# Designing a minibinder against a cadmium- and lead-responsive regulator

The target is a Cd(II)/Pb(II)-responsive transcriptional regulator from Gammaproteobacteria. Its binding site is mostly helical, with strand and loop residues alongside, and combines tyrosines with many charged side chains, especially arginines.

Target sequence: MAYKIGEAARRVGCKVETVRYYEQAGLLPEPARSEGNFRLYSESHLEQLRFIRHCRSLDIPLEDIRNLLRLKEAPSQSCTDIDSVVDDQIQRVEKQLESLKQLRKSLVDLRNRCEGGQAINACDIMRELTDCSCHGHPANNNEC

Starting binder, 71 residues: GYAGMTFEQMVALLMAAMAAGDFERALAILMAWHAPYLDSDELTEEQREYIAEKYEILDDLIREQRRRRAQ

The predicted pose of the binder on its target:
């Protein structure tokens, strides 16, 4: 069961250049070569690519994926390091959920203010969006 | 970092490093620029083909350079 890079990429659902990136980054073992000097990827390579892809779909950074791959290959390793990677990603997702909750609340408030015919000129959200600065604006706004 | 650099700017830095014989730096430039796009469809077919070709060329050049250094 050996695949050239195009077929390997298709079976996993990623781009050819992404497979090459992972190989160069050391996240994927060097593949065997055919007599024609084409890279041949095994089912083990495809399994590792699928693992990387799943981790990326959870927004796990590549360095954390590298650590997970090392742990997978060292059966005496502690589960504490795996728990830490997952906990960090849970924390990132929870922050995103909170930001979306605040956006939803702001949009609901905006909609409710428009019923009085005064909402556009008095809209705090439009004011905040207009006043947002990404250029070293001080304070804790983090608007950019 | 290479954040905010255009594809054309990355190509210019890549080619300068290759012309200097610094193929490992060229690979690092390519990988750093490519990293944000690994999961996206934002790159054109031409850009994706260029990147794939440069990985092949640099892999060969780096292997040859390391082989000569080991001797």
């Amino acid at each position: 069961m050996a695949y050239k890079i195009g077929e390997a990429a298709r079976r996993v659902g990623c781009k050819v250049e992404t497979v090459r990136y992972y190989e160069q980054a050391g996240l994927l073992p060097e593949p065997a070569r055919s007599e024609g000097n084409f890279r041949l990827y095994s089912e083990s390579h495809l399994e590792q690519l699928r693992f990387i892809r799943h981790c990326r779909s959870l927004d796990i950074p590549l360095e954390d994926i590298r650590n997970l791959l090392r742990l997978k290959e060292a059966p005496s390793q502690s589960c504490t390091d795996i728990d830490s990677v997952v906990d960090d990603q849970i924390q990132r997702v929870e922050k995103q959920l909170e930001s979306l909750k605040q956006l939803r609340k702001s949009l609901v408030d905006l909609r409710n203010r428009c019923e009085g015919g005064q909402a556009i000129n008095a809209c705090d959200i439009m004011r905040e969006l207009t006043d947002c600065s990404c250029h070293g604006h001080p304070a804790n706004n983090n608007e950019c | 970092g290479y954040a905010g650099m255009t594809f054309e700017q990355m190509v210019a830095l890549l080619m300068a490093a290759m012309a200097a014989g610094d193929f490992e730096r060229a690979l690092a430039i390519l990988m750093a620029w490519h990293a944000p796009y690994l999961d996206s469809d934002e790159l054109t077919e031409e850009q994706r083909e260029y990147i794939a070709e440069k990985y092949e060329i640099l892999d060969d050049l780096i292997r040859e350079q390391r082989r000569r250094r080991a001797q």

All structures and outcomes here are model predictions, and none comes from a laboratory measurement.

At the start, the binder's second helix lays Leu27, Met31, His34 and Ala35 against the target stretch from Glu17 to Ala25. The following loop brings Leu38, Asp39 and Asp41 to the target's Thr18, Arg56 and Lys15, respectively. The third helix covers the target's Glu17, Arg20, Tyr21 and Gln24, and reaches Glu30, Arg33 and Arg39. Each round makes one or more swaps in the running best and is compared with it.

## Round 1: His34→Asn and Arg63→His

With His34→Asn and Arg63→His together, computed binding stays about level. In the second helix, His34 touches the target's Glu17 and Tyr21, while the smaller Asn keeps only Tyr21. In the third helix, Arg63 forms a salt bridge with the target's Glu30 but also sits near the like-charged Arg33. His makes no lasting contact, so losing an attraction and a repulsion may roughly cancel. The starting design remains the running best.

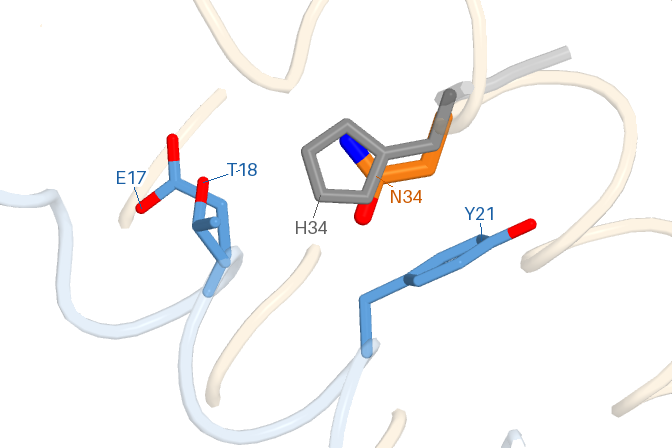
His34→Asn beside the target's Glu17, Thr18 and Tyr21, with the old side chain in gray, the new one in orange and target residues in blue. Here and below, any dashes link polar atoms that lie close in one sampled model; a bond that most other predictions lack is treated as absent in the text.

## Round 2: Phe23→Tyr and Asp39→Glu

The pair Phe23→Tyr and Asp39→Glu is predicted to strengthen binding. Position 23, in the second helix, has no steady contact with the target before or after. In the loop, Glu39 keeps the salt bridge that Asp makes with the target's Arg56, now also packs against that arginine, and hydrogen-bonds to the target's Tyr22. Its extra methylene plausibly gives a more useful reach, though neither swap is tested alone. Both enter the running best.

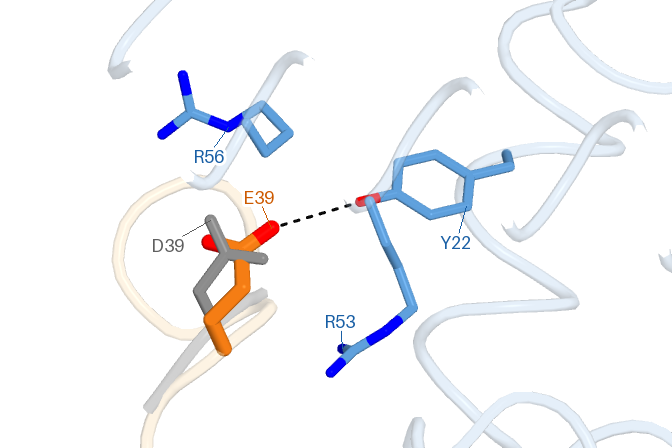
Asp39→Glu with the target's Tyr22, Arg53 and Arg56.

## Round 3: Asp59→Ile

Asp59→Ile sends computed binding sharply down. In the running best, this third-helix aspartate hydrogen-bonds to the target's Gln24 and forms a salt bridge with its Arg39. Isoleucine can do neither, and the model no longer places the binder with confidence. A hydrocarbon side chain probably suits this polar, arginine-rich patch poorly, and Asp59 stays.

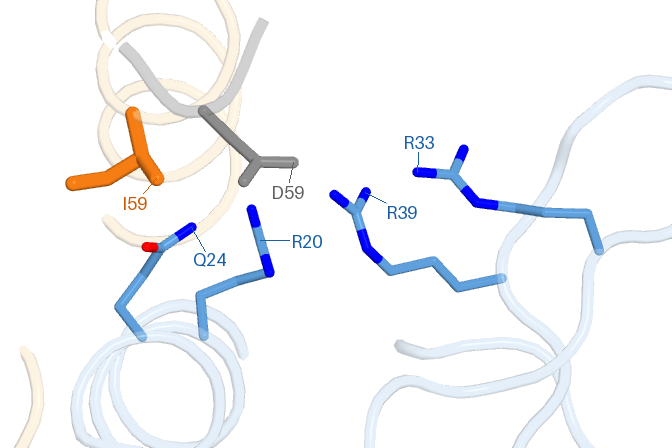
Asp59→Ile, overlaid on the earlier design's pose, near the target's Arg20, Gln24, Arg33 and Arg39.

## Round 4: Glu39→Arg

Glu39→Arg makes a far poorer predicted binder. The loop glutamate pairs with the target's Arg56 and hydrogen-bonds to its Tyr22, whereas the variant has no reliable docked structure. Reversing the charge presumably turns attraction to Arg56 into repulsion. The running best keeps Glu39.

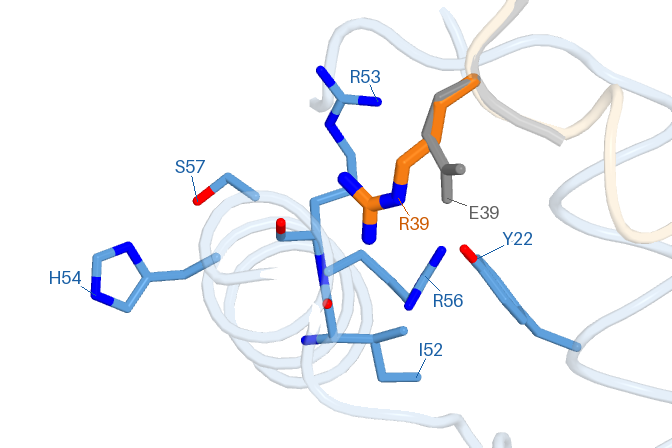
Glu39→Arg, overlaid on the earlier design's pose, with target residues including Tyr22, Arg53 and Arg56.

## Round 5: Asp41→Glu

Asp41→Glu leaves the modelled interface about as good as before. Either acid at this loop position forms a salt bridge with the target's Lys15. A flexible lysine can probably follow the carboxylate as it moves, making length less important here. Asp41 is retained.

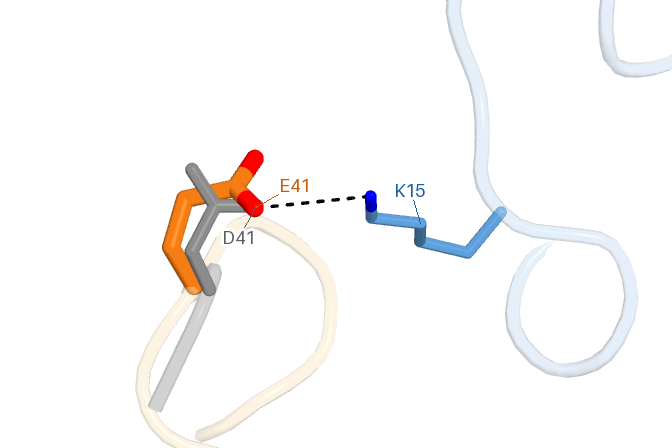
Asp41→Glu next to the target's Lys15.

## Round 6: Ile51→Val

After Ile51→Val, the modelled interface deteriorates greatly. Both side chains pack from the third helix against the target's Glu17, but the variant loses the salt bridge between binder Glu39 and target Arg56. Removing one carbon may loosen the packing that positions the loop, although the local contacts do not explain so large an effect. Ile51 stays.

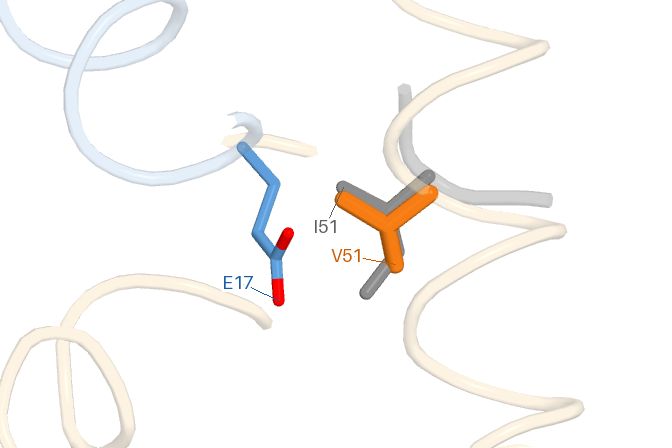
Ile51→Val beside the target's Glu17.

## Round 7: Leu38→Tyr

Leu38→Tyr makes little difference to computed binding. This loop leucine packs against the target's Thr18 and Tyr21 and has a backbone hydrogen bond to Thr18. Tyrosine keeps that bond and the Tyr21 contact, trades packing on Thr18 for the target's Tyr22 and Leu62, and hydrogen-bonds to its Arg56.

Elsewhere, binder Asp60 gains a salt bridge to target Arg33, and binder Arg48 no longer sits close to the like-charged target Lys15. Binder Asp59 packs against target Arg39 but loses its hydrogen bond to Gln24. A busier interface need not be a better one, and the running best keeps Leu38.

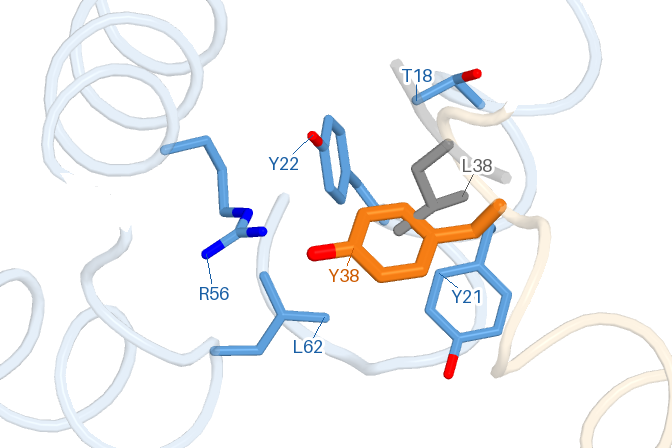
Leu38→Tyr among the target's Thr18, Tyr21, Tyr22, Arg56 and Leu62.

## Round 8: Arg48→Leu and Glu56→Ala

Combining Arg48→Leu and Glu56→Ala is predicted to diminish binding. Both lie in the third helix. Arg48 sits near the target's positive Lys15 but forms a salt bridge with its Glu17, and Leu keeps only packing against Glu17. Glu56 pairs with the target's Arg20 and Arg39, whereas Ala merely grazes Arg20. Binder Glu39 also switches its salt bridge from target Arg56 to Arg53.

The lost charge pairs probably outweigh any relief of repulsion, but the cost cannot be divided between the swaps. Neither is kept.

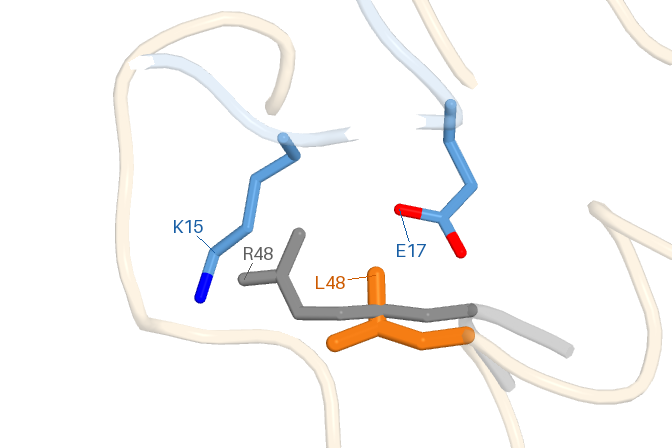
Arg48→Leu with the target's Lys15 and Glu17.

## Round 9: Glu39→Gln and Glu56→Arg

Computed binding goes down steeply with Glu39→Gln and Glu56→Arg, and the binder's placement becomes uncertain. Gln preserves the loop glutamate's shape but lacks the charge for a salt bridge with the target's Arg56. Arg at binder position 56 brings a positive charge to where Glu pairs with the target's Arg20 and Arg39. Either change could be responsible, and both are discarded.

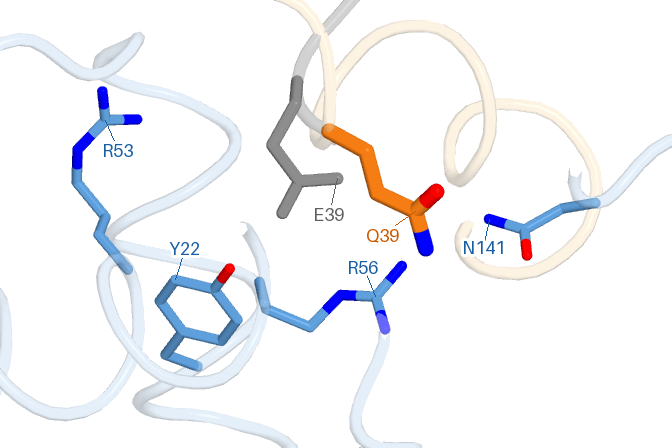
Glu39→Gln, overlaid on the earlier design's pose, near the target's Tyr22, Arg53 and Arg56.

## Round 10: Leu38→Lys

Leu38→Lys is predicted to weaken binding severely. Leucine rests against the target's Thr18 and Tyr21, but with lysine the model finds no convincing arrangement of the complex. Since tyrosine is tolerated here, the likely difficulty is a positive charge in a largely nonpolar spot near the target's Arg56. Leu38 remains.

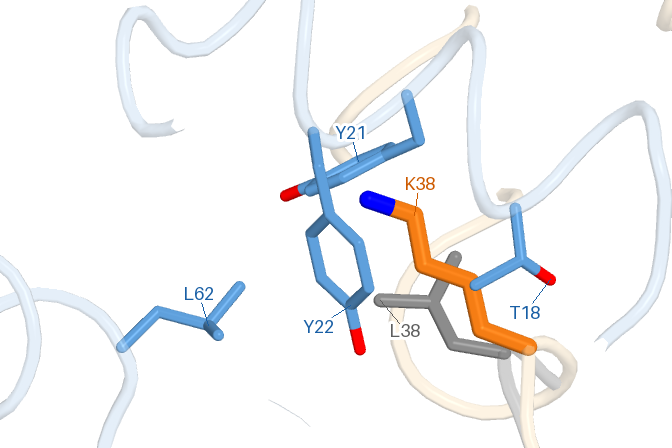
Leu38→Lys, overlaid on the earlier design's pose, with the target's Thr18, Tyr21, Tyr22 and Leu62.

## Round 11: Leu38→Trp

Leu38→Trp yields a much poorer predicted binder. Tryptophan keeps leucine's backbone hydrogen bond to the target's Thr18, packs against its Tyr21, Tyr22, Arg56 and Leu62, and hydrogen-bonds to Tyr22. Meanwhile the binder's third helix loses contacts: Ile51 with target Glu17, Glu56 with target Arg20, and Asp59 with target Gln24.

The site apparently has room for tyrosine's single ring, while the wider indole may shift the rest of the binder out of place. The swap is dropped.

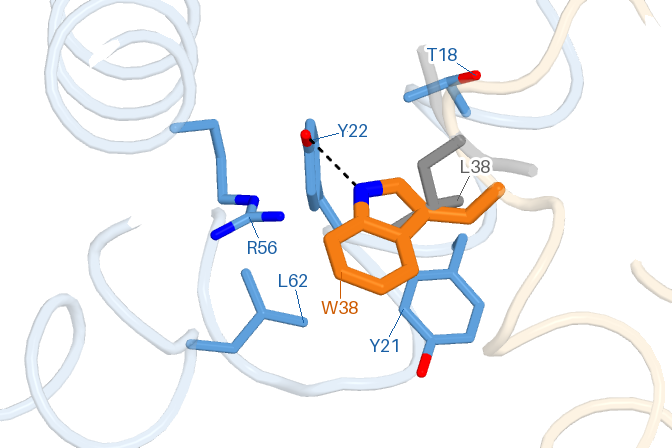
Leu38→Trp among the target's Thr18, Tyr21, Tyr22, Arg56 and Leu62.

## Round 12: Asp41→Gln and Ile51→Asn

The modelled interface deteriorates drastically with Asp41→Gln and Ile51→Asn, leaving no trustworthy pose. Gln removes the loop charge that pairs with the target's Lys15, and Asn puts a small polar group where Ile packs against the target's Glu17. Given the result with valine, position 51 could account for the drop, but this pair cannot establish that. Neither swap is carried forward.

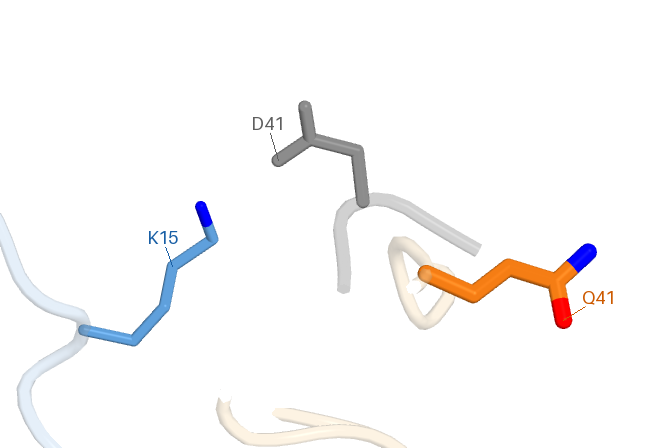
Asp41→Gln, overlaid on the earlier design's pose, beside the target's Lys15.

## Round 13: Leu27→Lys

Leu27→Lys is predicted to diminish binding greatly. This second-helix leucine packs against the target's Gln24, and the lysine variant cannot be docked with confidence. A flexible, charged side chain may be a poor substitute for that compact nonpolar surface, particularly against an arginine-rich site. Leu27 stays.

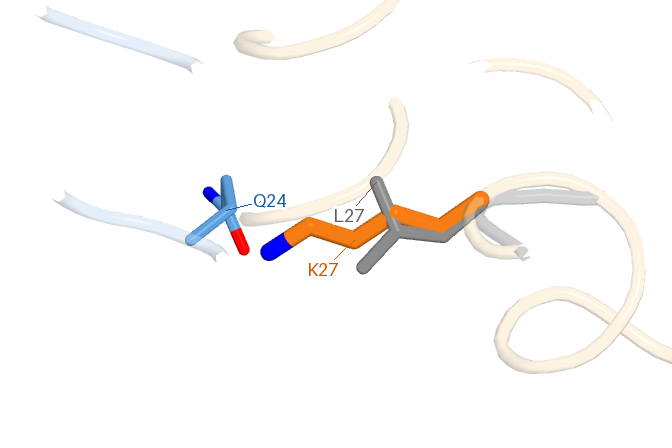
Leu27→Lys, overlaid on the earlier design's pose, next to the target's Gln24.

## Round 14: Tyr55→Val

With Tyr55→Val, computed binding goes down a long way. From the third helix, the tyrosine lies against the target's Arg20, Tyr21 and Gln24, in the middle of the site. Valine is probably too short to span them, and the model settles on no dependable binding position. Tyr55 is retained.

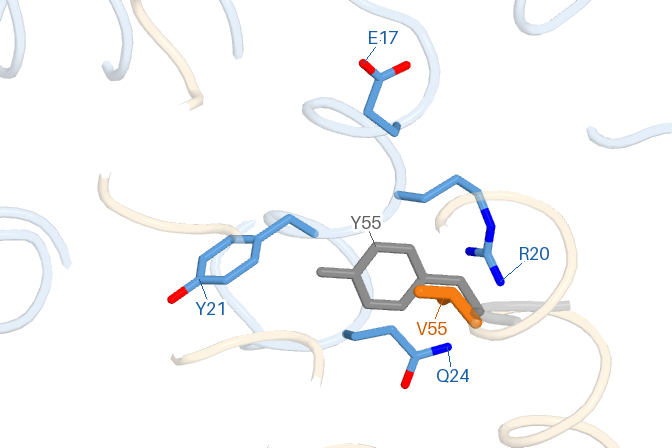
Tyr55→Val, overlaid on the earlier design's pose, with the target's Glu17, Arg20, Tyr21 and Gln24.

## Round 15: Tyr55→Phe

Tyr55→Phe is predicted to weaken binding by a large margin. Phenylalanine still packs against the target's Arg20, Tyr21 and Gln24 and adds a backbone hydrogen bond with Arg20. Binder Asp59 loses its hydrogen bond to Gln24, but that also happens in round 7 without a net cost. The tyrosine hydroxyl therefore seems to matter in a way the contacts do not reveal, and Tyr55 stays.

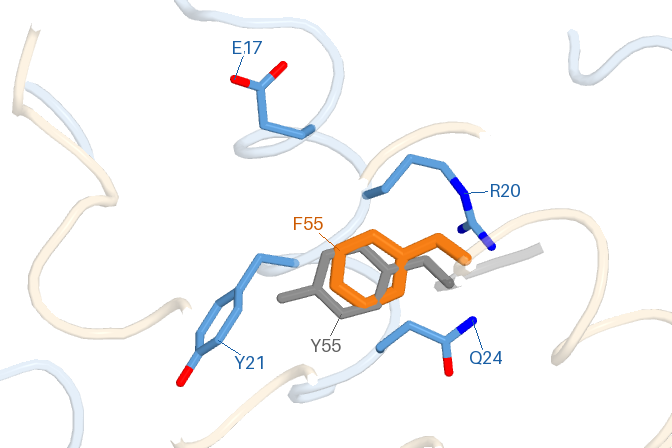
Tyr55→Phe with the target's Glu17, Arg20, Tyr21 and Gln24.

## Round 16: Glu56→Asp

Glu56→Asp is predicted to boost binding. The shorter acid keeps the salt bridges to the target's Arg20 and Arg39, and binder Asp59, a helical turn away, gains one to Arg20. Aspartate may hold these arginines where both acids can reach them. Asp56 joins the running best.

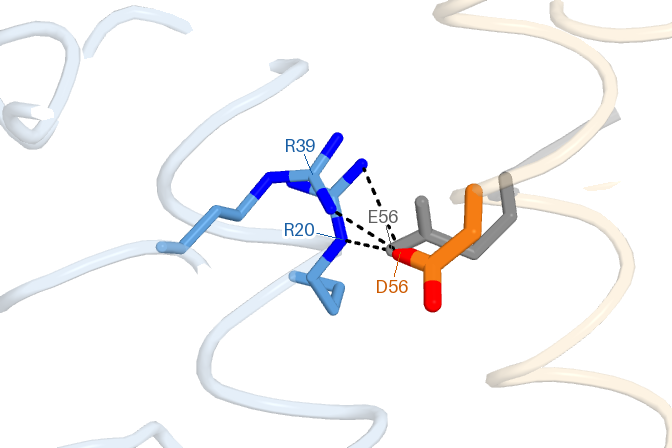
Glu56→Asp with the target's Arg20 and Arg39.

## Round 17: Met15→Lys

With Met15→Lys, computed binding goes up. This position lies in the binder's first helix, and neither side chain makes steady contact with the target, so the contacts offer no explanation. An effect on the binder's own fold is possible. The swap is kept.

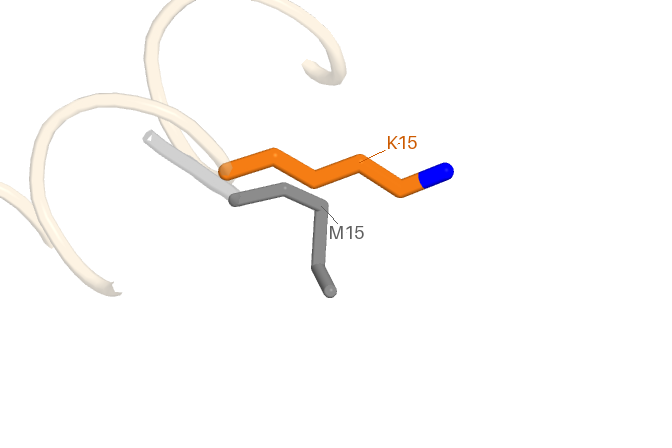
Met15→Lys in the binder, with no target residue close enough to be drawn.

## The overall best design

The overall best carries Met15→Lys, Phe23→Tyr, Asp39→Glu and Glu56→Asp. It is a far better predicted binder than the starting design, and its interface is modelled with confidence.

Final sequence: GYAGMTFEQMVALLKAAMAAGDYERALAILMAWHAPYLESDELTEEQREYIAEKYDILDDLIREQRRRRAQ

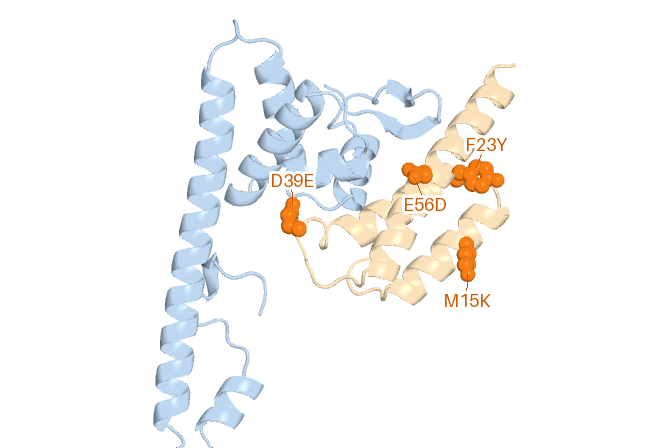
The whole final complex, with the target in pale blue, the binder in pale orange and side chains that differ from the start as orange spheres.

## What this target wants from a binder

The predictions favor acids facing the target's arginines. Binder Asp56 and Asp59 share the target's Arg20 and Arg39, while binder Glu39 pairs with target Arg56. The shorter acid is preferred at position 56, and the longer may be at 39, though it arrives with another swap. At binder position 41, either acid serves opposite the target's Lys15.

The predictions also favor closely fitted packing along the target helix from Glu17 to Ala25. Binder Tyr55 needs its hydroxyl as well as its ring, Ile51 does much better than valine, and Leu27 much better than lysine. Position 38 accepts leucine or tyrosine. Binder Met31 and Ala35 also cover the target's Tyr21 but are never varied, while His34 and Arg63 can be replaced together with little predicted effect.

The changes to avoid, according to the model, are positive charges at binder positions 27, 38 and 39, a nonpolar replacement for Asp59, smaller side chains at 51 and 55, and tryptophan at 38. Variants that remove the acid at 56 also fare worse, though each includes another swap.